# Building a Minibinder Against a Nuclear Transport Factor 2 Family Protein

The target is a nuclear transport factor 2 family protein from Archangium.

Target sequence: MTISNFSARLMFVMSLLVAGQSLASPKKDKDPAFECPKLSKKLSAEEVFTGRMEALLDGNLDLAFCYYAEDAVIVLPGSVVQGREQARIAFMNFGSVFGGLIPHPSSVTIAGEVVLATFSLVTPHASVQDGADTFVIRDGRIQAQTVHASIVFHAP

Starting binder, the first reference: KEYDYAKNPKLLPLEPFAKSPEELAAFVSAQARGMGGEAPDLSGLSEEEAAEVLAEVYEKVQEKIAKQ

Every complex discussed here is a computed structure, and every verdict on binding is read from how the predicted interface scores, not from a laboratory measurement.

## 1. F27L

Phe27 sits on the binder's second helix and packs against Val97, Ile151 and Phe153 of the target. Swap it for leucine, and is the result a better binder than the reference?

No, it is predicted to be the poorer binder, by a plain margin, so the reference stays. The binder settles into a different pose, where Leu27 keeps only target Phe153. Leucine is smaller and has no aromatic ring, so it probably covers less of this greasy patch.

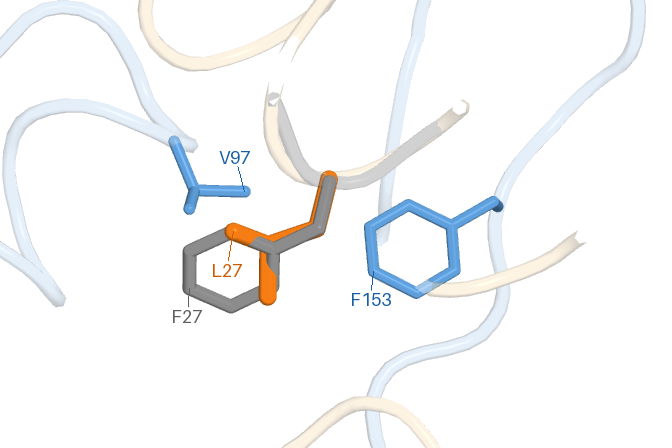
Close-up of F27L, with the old side chain in gray, the new one in orange, and target residues Val97 and Phe153 in blue. Only one of the repeated predictions is pictured each time, with dashes for its possible hydrogen bonds; the text goes by what most predictions agree on, which may be fewer bonds.

## 2. P16F

Pro16, on the binder's first helix, packs on Pro77 of the target. Put a phenylalanine there instead: gain, loss or wash?

A loss, and a large one by prediction; the reference is unchanged. The model finds no pose it trusts for this design, so there are no new contacts to read. Phenylalanine is much bulkier than proline, and perhaps there isn't room for it here.

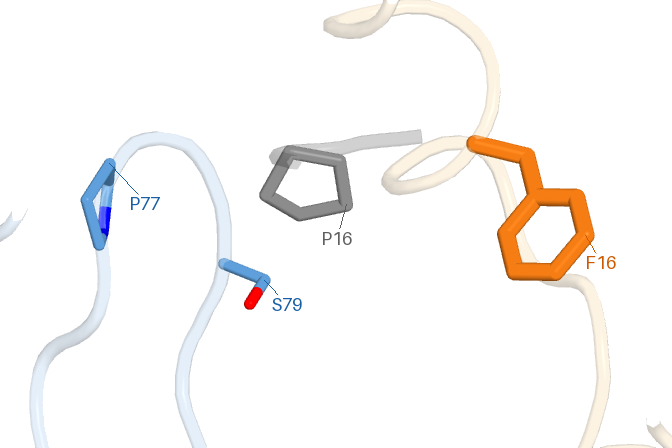
Close-up of P16F laid onto the reference's pose, with target residues Pro77 and Ser79.

## 3. R33E

Arg33, on the second helix of the binder, only grazes target His125. The swap to glutamate turns a positive charge into a negative one. Does that leave the binder holding the target better or worse than the reference does?

Worse, the prediction says, and plainly so; the swap is dropped. The pose shifts, yet Glu33 grazes His125 much as Arg33 did. The contacts at this position therefore don't explain the drop. The reversed charge is a suspect, no more than that.

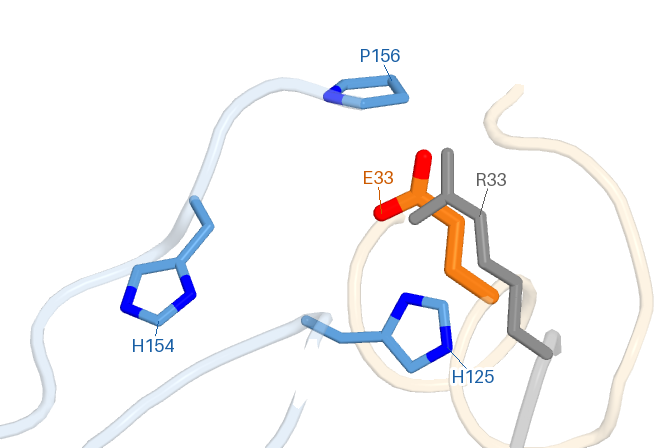
Close-up of R33E, with target residues His125, His154 and Pro156.

## 4. Q31L

Gln31 is busy. From the binder's second helix, its side chain hydrogen-bonds to the backbone of target Asn93 and to the side chains of Asn93 and Ser96, and it packs on Ser96 too. Replace it with leucine, similar in size but unable to hydrogen-bond. Where does this design land relative to the reference?

Below it, by a plain predicted margin, and the reference holds. Leu31 packs on target Ser96 and Val97, but every hydrogen bond is gone. The pose also shifts: binder Phe17 and Phe27 both lose target Ile151, while Glu23 picks up Phe6 and Ala30 picks up Phe153. The likeliest reason is that greasy packing doesn't repay the lost polar contacts.

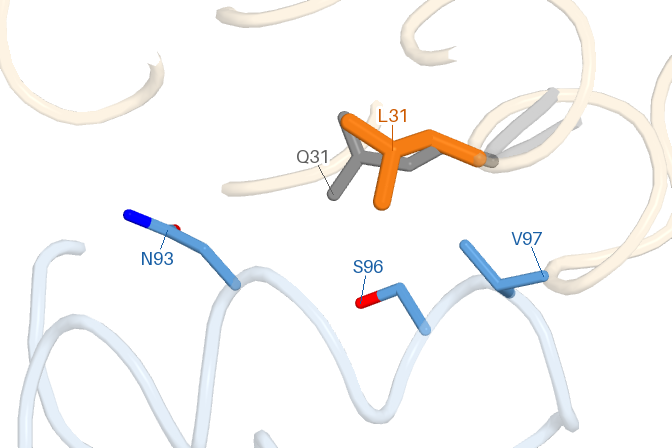
Close-up of Q31L, with target residues Asn93, Ser96 and Val97.

## 5. F27W

Back to Phe27, which packs on target Val97, Ile151 and Phe153. This time the swap keeps an aromatic ring but makes it larger: tryptophan. Should we expect it to enhance affinity or reduce it?

It is expected to reduce it, and by a lot, so Phe27 stays. No trustworthy pose emerges. Leucine is smaller than phenylalanine and tryptophan is larger, and both fall short in the predictions, which suggests that size matters here as well as greasiness.

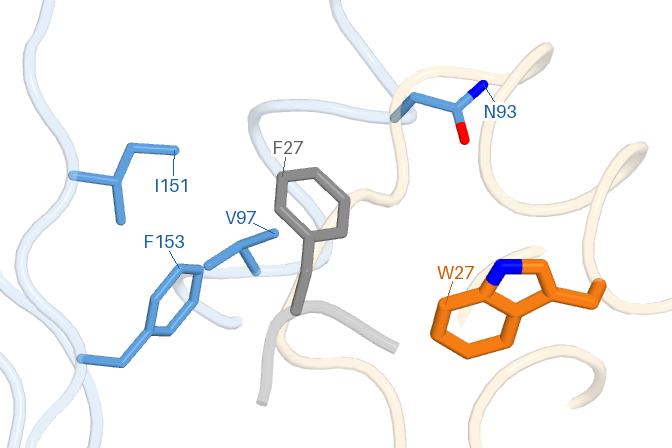
Close-up of F27W laid onto the reference's pose, with target residues Asn93, Val97, Ile151 and Phe153.

## 6. F27K

Same position, different chemistry: lysine, long and positively charged, in place of the ring that meets Val97, Ile151 and Phe153 of the target. Does this undermine what the reference already does well?

Yes, badly, according to the prediction, and the swap is not kept. Once more the model can't place the binder with confidence. A charge is costly to bury among nonpolar neighbors, and that is probably what hurts.

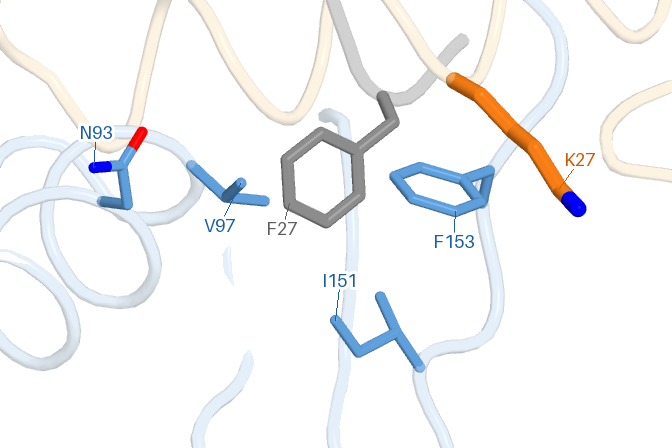
Close-up of F27K laid onto the reference's pose, with target residues Asn93, Val97, Ile151 and Phe153.

## 7. A66I

Ala66 lies on the binder's third helix and has no lasting contact with the target. Isoleucine is bulkier and greasier. Does it make a better binder than the reference?

No, a plainly poorer one by prediction, and alanine remains. Ile66 makes no lasting contact with the target either, although the pose shifts around it. Nothing in the contacts accounts for the loss, so we leave it unexplained.

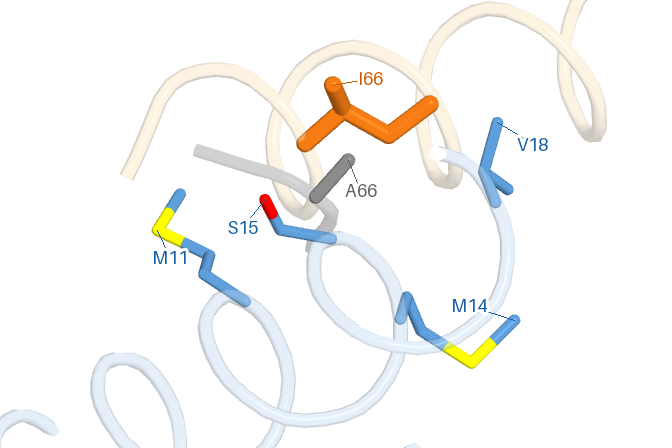
Close-up of A66I, with target residues Met11, Met14, Ser15 and Val18.

## 8. F17M

Phe17, on the binder's first helix, packs on target Leu76 and Ile151. Methionine is also nonpolar, but it is a flexible chain where phenylalanine has a rigid ring. Gain, loss or wash?

A loss, predicted to be large, and the reference stands. The model offers no confident placement. Since greasiness is largely kept, the missing aromatic ring may be what counts.

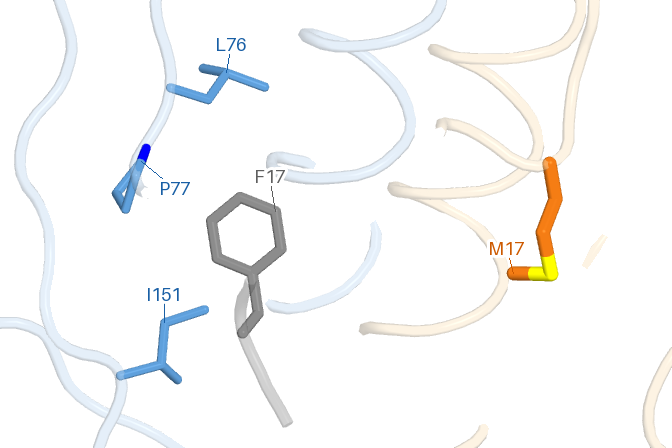
Close-up of F17M laid onto the reference's pose, with target residues Leu76, Pro77 and Ile151.

## 9. Y58T

Tyr58, on the binder's third helix, has only a passing contact with target Asn93. Threonine is far smaller. Is the target now held better or worse than by the reference?

Better, and by a large predicted margin. Y58T is carried forward and becomes the new reference. Thr58 itself still does little more than brush Asn93; the changes are elsewhere. In a shifted pose, binder Leu14 packs on Asn93, while Pro16 packs on Val81 and gives a backbone hydrogen bond to Ser79. In exchange, Phe17 loses Ile151, and Phe27 loses both Ile151 and Phe153. Perhaps removing a bulky side chain lets the binder settle differently.

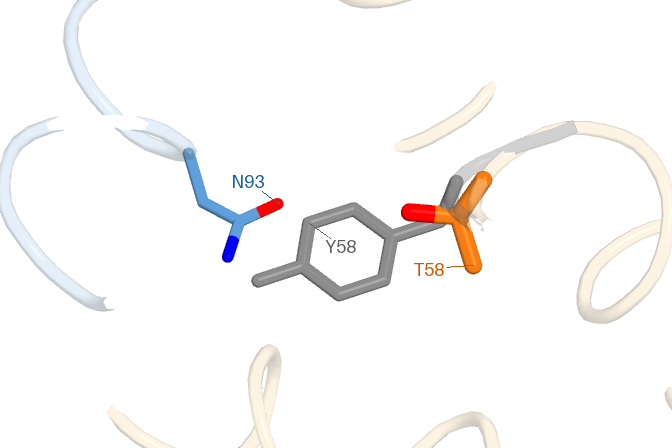
Close-up of Y58T, with target residue Asn93.

## 10. G34E

Gly34, on the binder's second helix, has no side chain, and it lightly touches Ser96, Val97, Gly99 and His125 of the target. Introduce glutamate, and where does the design land?

Far below the reference, by prediction, so glycine is kept. No pose can be trusted. A spot this close to the target may simply lack space for a side chain.

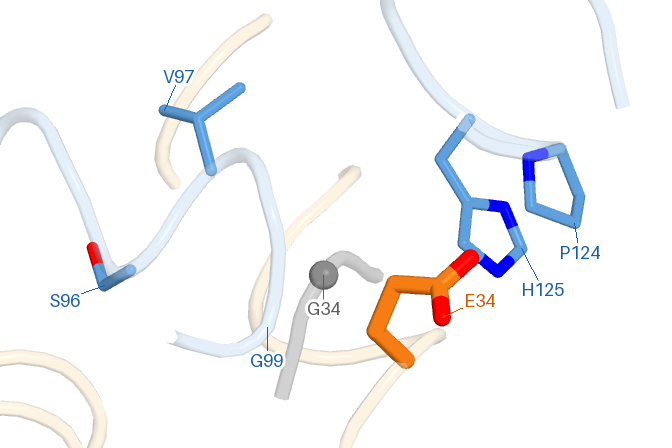
Close-up of G34E laid onto the reference's pose, with target residues Ser96, Val97, Gly99, Pro124 and His125.

## 11. I65F

Ile65, on the binder's third helix, packs on target Met92 and Ser96. Phenylalanine offers a broader, flat, nonpolar surface. Affinity-enhancing or affinity-reducing?

It is expected to be enhancing, by a plain margin, and I65F joins Y58T in the reference. Phe65 keeps Met92 and Ser96 and adds Gly95 and Gly100. The pose shifts as well: binder Glu15 now hydrogen-bonds to Ser79, Gln31 to the backbone of Asn93, and Gln62 packs on Asn93, though Pro16 gives up its backbone bond to Ser79. The larger ring's wider reach is a reasonable explanation.

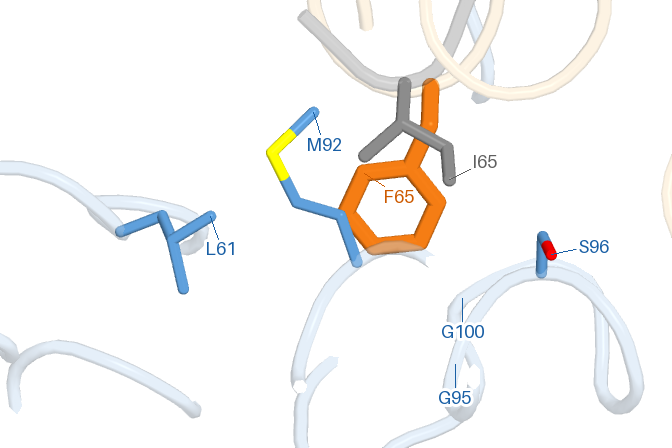
Close-up of I65F, with target residues Leu61, Met92, Gly95, Ser96 and Gly100.

## 12. Q31L

We have met this swap before, but the reference has changed. Gln31 of the binder now hydrogen-bonds to the backbone of target Asn93 and to the side chains of Asn93 and Ser96. Does leucine undermine that?

Yes, and severely, the prediction says; glutamine stays. This time the model has no confident pose at all. The inference from the earlier attempt still fits: leucine cannot replace those hydrogen bonds.

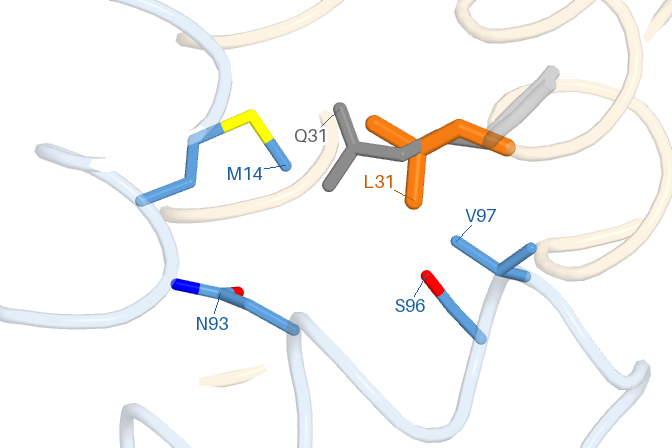
Close-up of Q31L, with target residues Met14, Asn93, Ser96 and Val97.

## 13. G34H

Gly34 still lies lightly against target Ser96, Val97, Gly99 and His125. Histidine could bring contacts of its own. Is this the better binder?

No, it is predicted to be a far poorer one, and the reference holds. Yet look at what His34 gains: hydrogen bonds to Thr123 and to the backbone of Val97, and packing on Val97, Phe98, Gly99, Thr123 and His125. Meanwhile the pose shifts, and three binder contacts vanish: Glu15 with Ser79, Ala30 with Val97, and Met35 with Gly99. It seems that making room for a side chain here disturbs its neighbors.

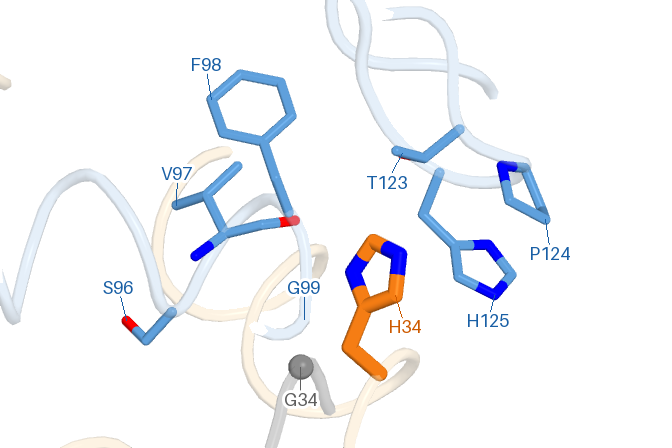
Close-up of G34H, with target residues Ser96, Val97, Phe98, Gly99, Thr123, Pro124 and His125.

## 14. E15D

Glu15, on the binder's first helix, hydrogen-bonds to target Ser79. Aspartate carries the same charge on a shorter side chain. Gain, loss or wash?

A large loss, as modelled, and glutamate remains. The binder has no reliable pose. With the charge unchanged, the shorter reach is the natural suspect.

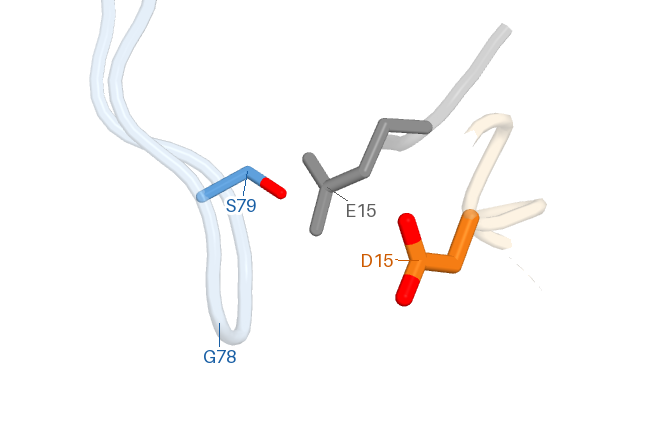
Close-up of E15D laid onto the reference's pose, with target residues Gly78 and Ser79.

## 15. M35W

Met35, on the binder's second helix, packs on Ser96 and Gly99 of the target. Tryptophan is much larger. Is binding better or worse than the reference's?

Much worse, by prediction, and methionine stays. Trp35 keeps both packing contacts and even adds a hydrogen bond to the backbone of Ser96. However, binder Glu15 loses its bond to Ser79. That one loss hardly explains so large a drop; the extra bulk may be part of it.

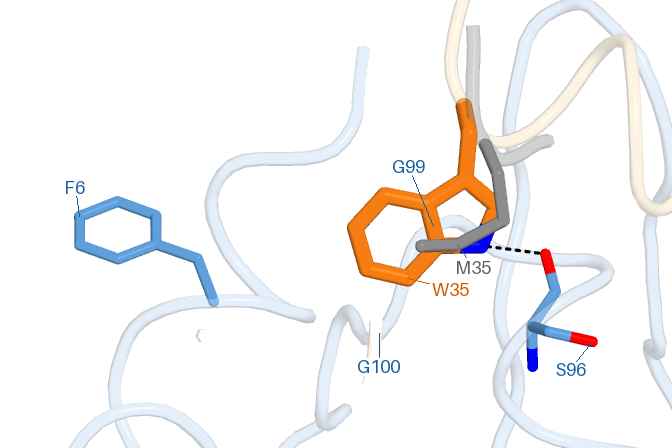
Close-up of M35W, with target residues Phe6, Ser96, Gly99 and Gly100.

## 16. M35Q

Now give Met35, still packed on target Ser96 and Gly99, a polar replacement of similar length: glutamine. Where does it land?

Far below the reference, the prediction says, so it is not adopted. No confident pose appears. Glutamine probably pays a price for burying a polar group where methionine simply packs.

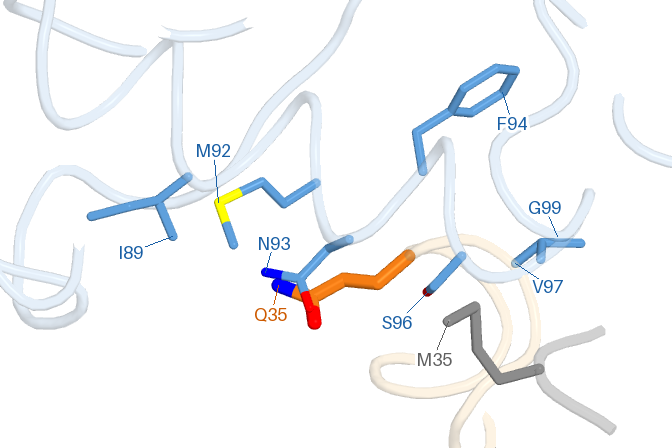
Close-up of M35Q laid onto the reference's pose, with target residues Ile89, Met92, Asn93, Phe94, Ser96, Val97 and Gly99.

## What this target wants from a binder

The best design overall is the starting binder with Y58T and I65F, predicted to bind far better than the start.

Final binder: KEYDYAKNPKLLPLEPFAKSPEELAAFVSAQARGMGGEAPDLSGLSEEEAAEVLAEVTEKVQEKFAKQ

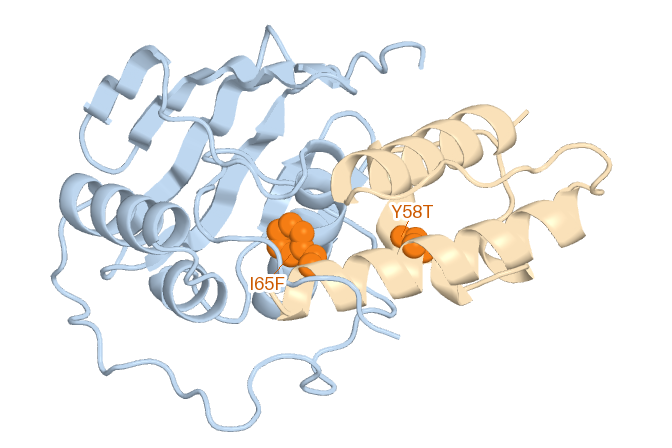
The whole final complex, with the target in pale blue, the binder in pale orange, and the side chains that differ from the start as orange spheres.

So what do the predictions favor? On the second helix, a phenylalanine at 27, which ends up against target Asn93 and Val97; smaller, larger and charged replacements all fall short. Beside it, they favor a glutamine at 31 that can hydrogen-bond to Asn93 and Ser96, a bare glycine at 34, and a methionine at 35, neither bulkier nor more polar. Arginine at 33 looks worth keeping: in the final model it bonds to His125 and the backbone of His154, though glutamate's failure was never explained.

On the first helix, they favor a glutamate at 15 long enough to reach Ser79, proline rather than phenylalanine at 16, and an aromatic ring at 17, though only methionine tested that last point.

On the third helix, a small threonine at 58 and a broad phenylalanine at 65, over Met92, Gly95, Ser96 and Gly100, look best. The second was tried only with the first in place, so its value alone is unknown.

What to avoid? Charge in the greasy patch, bulk where the fit is close, and the assumption that more contacts mean better binding: histidine at 34 gains many and is still predicted to lose.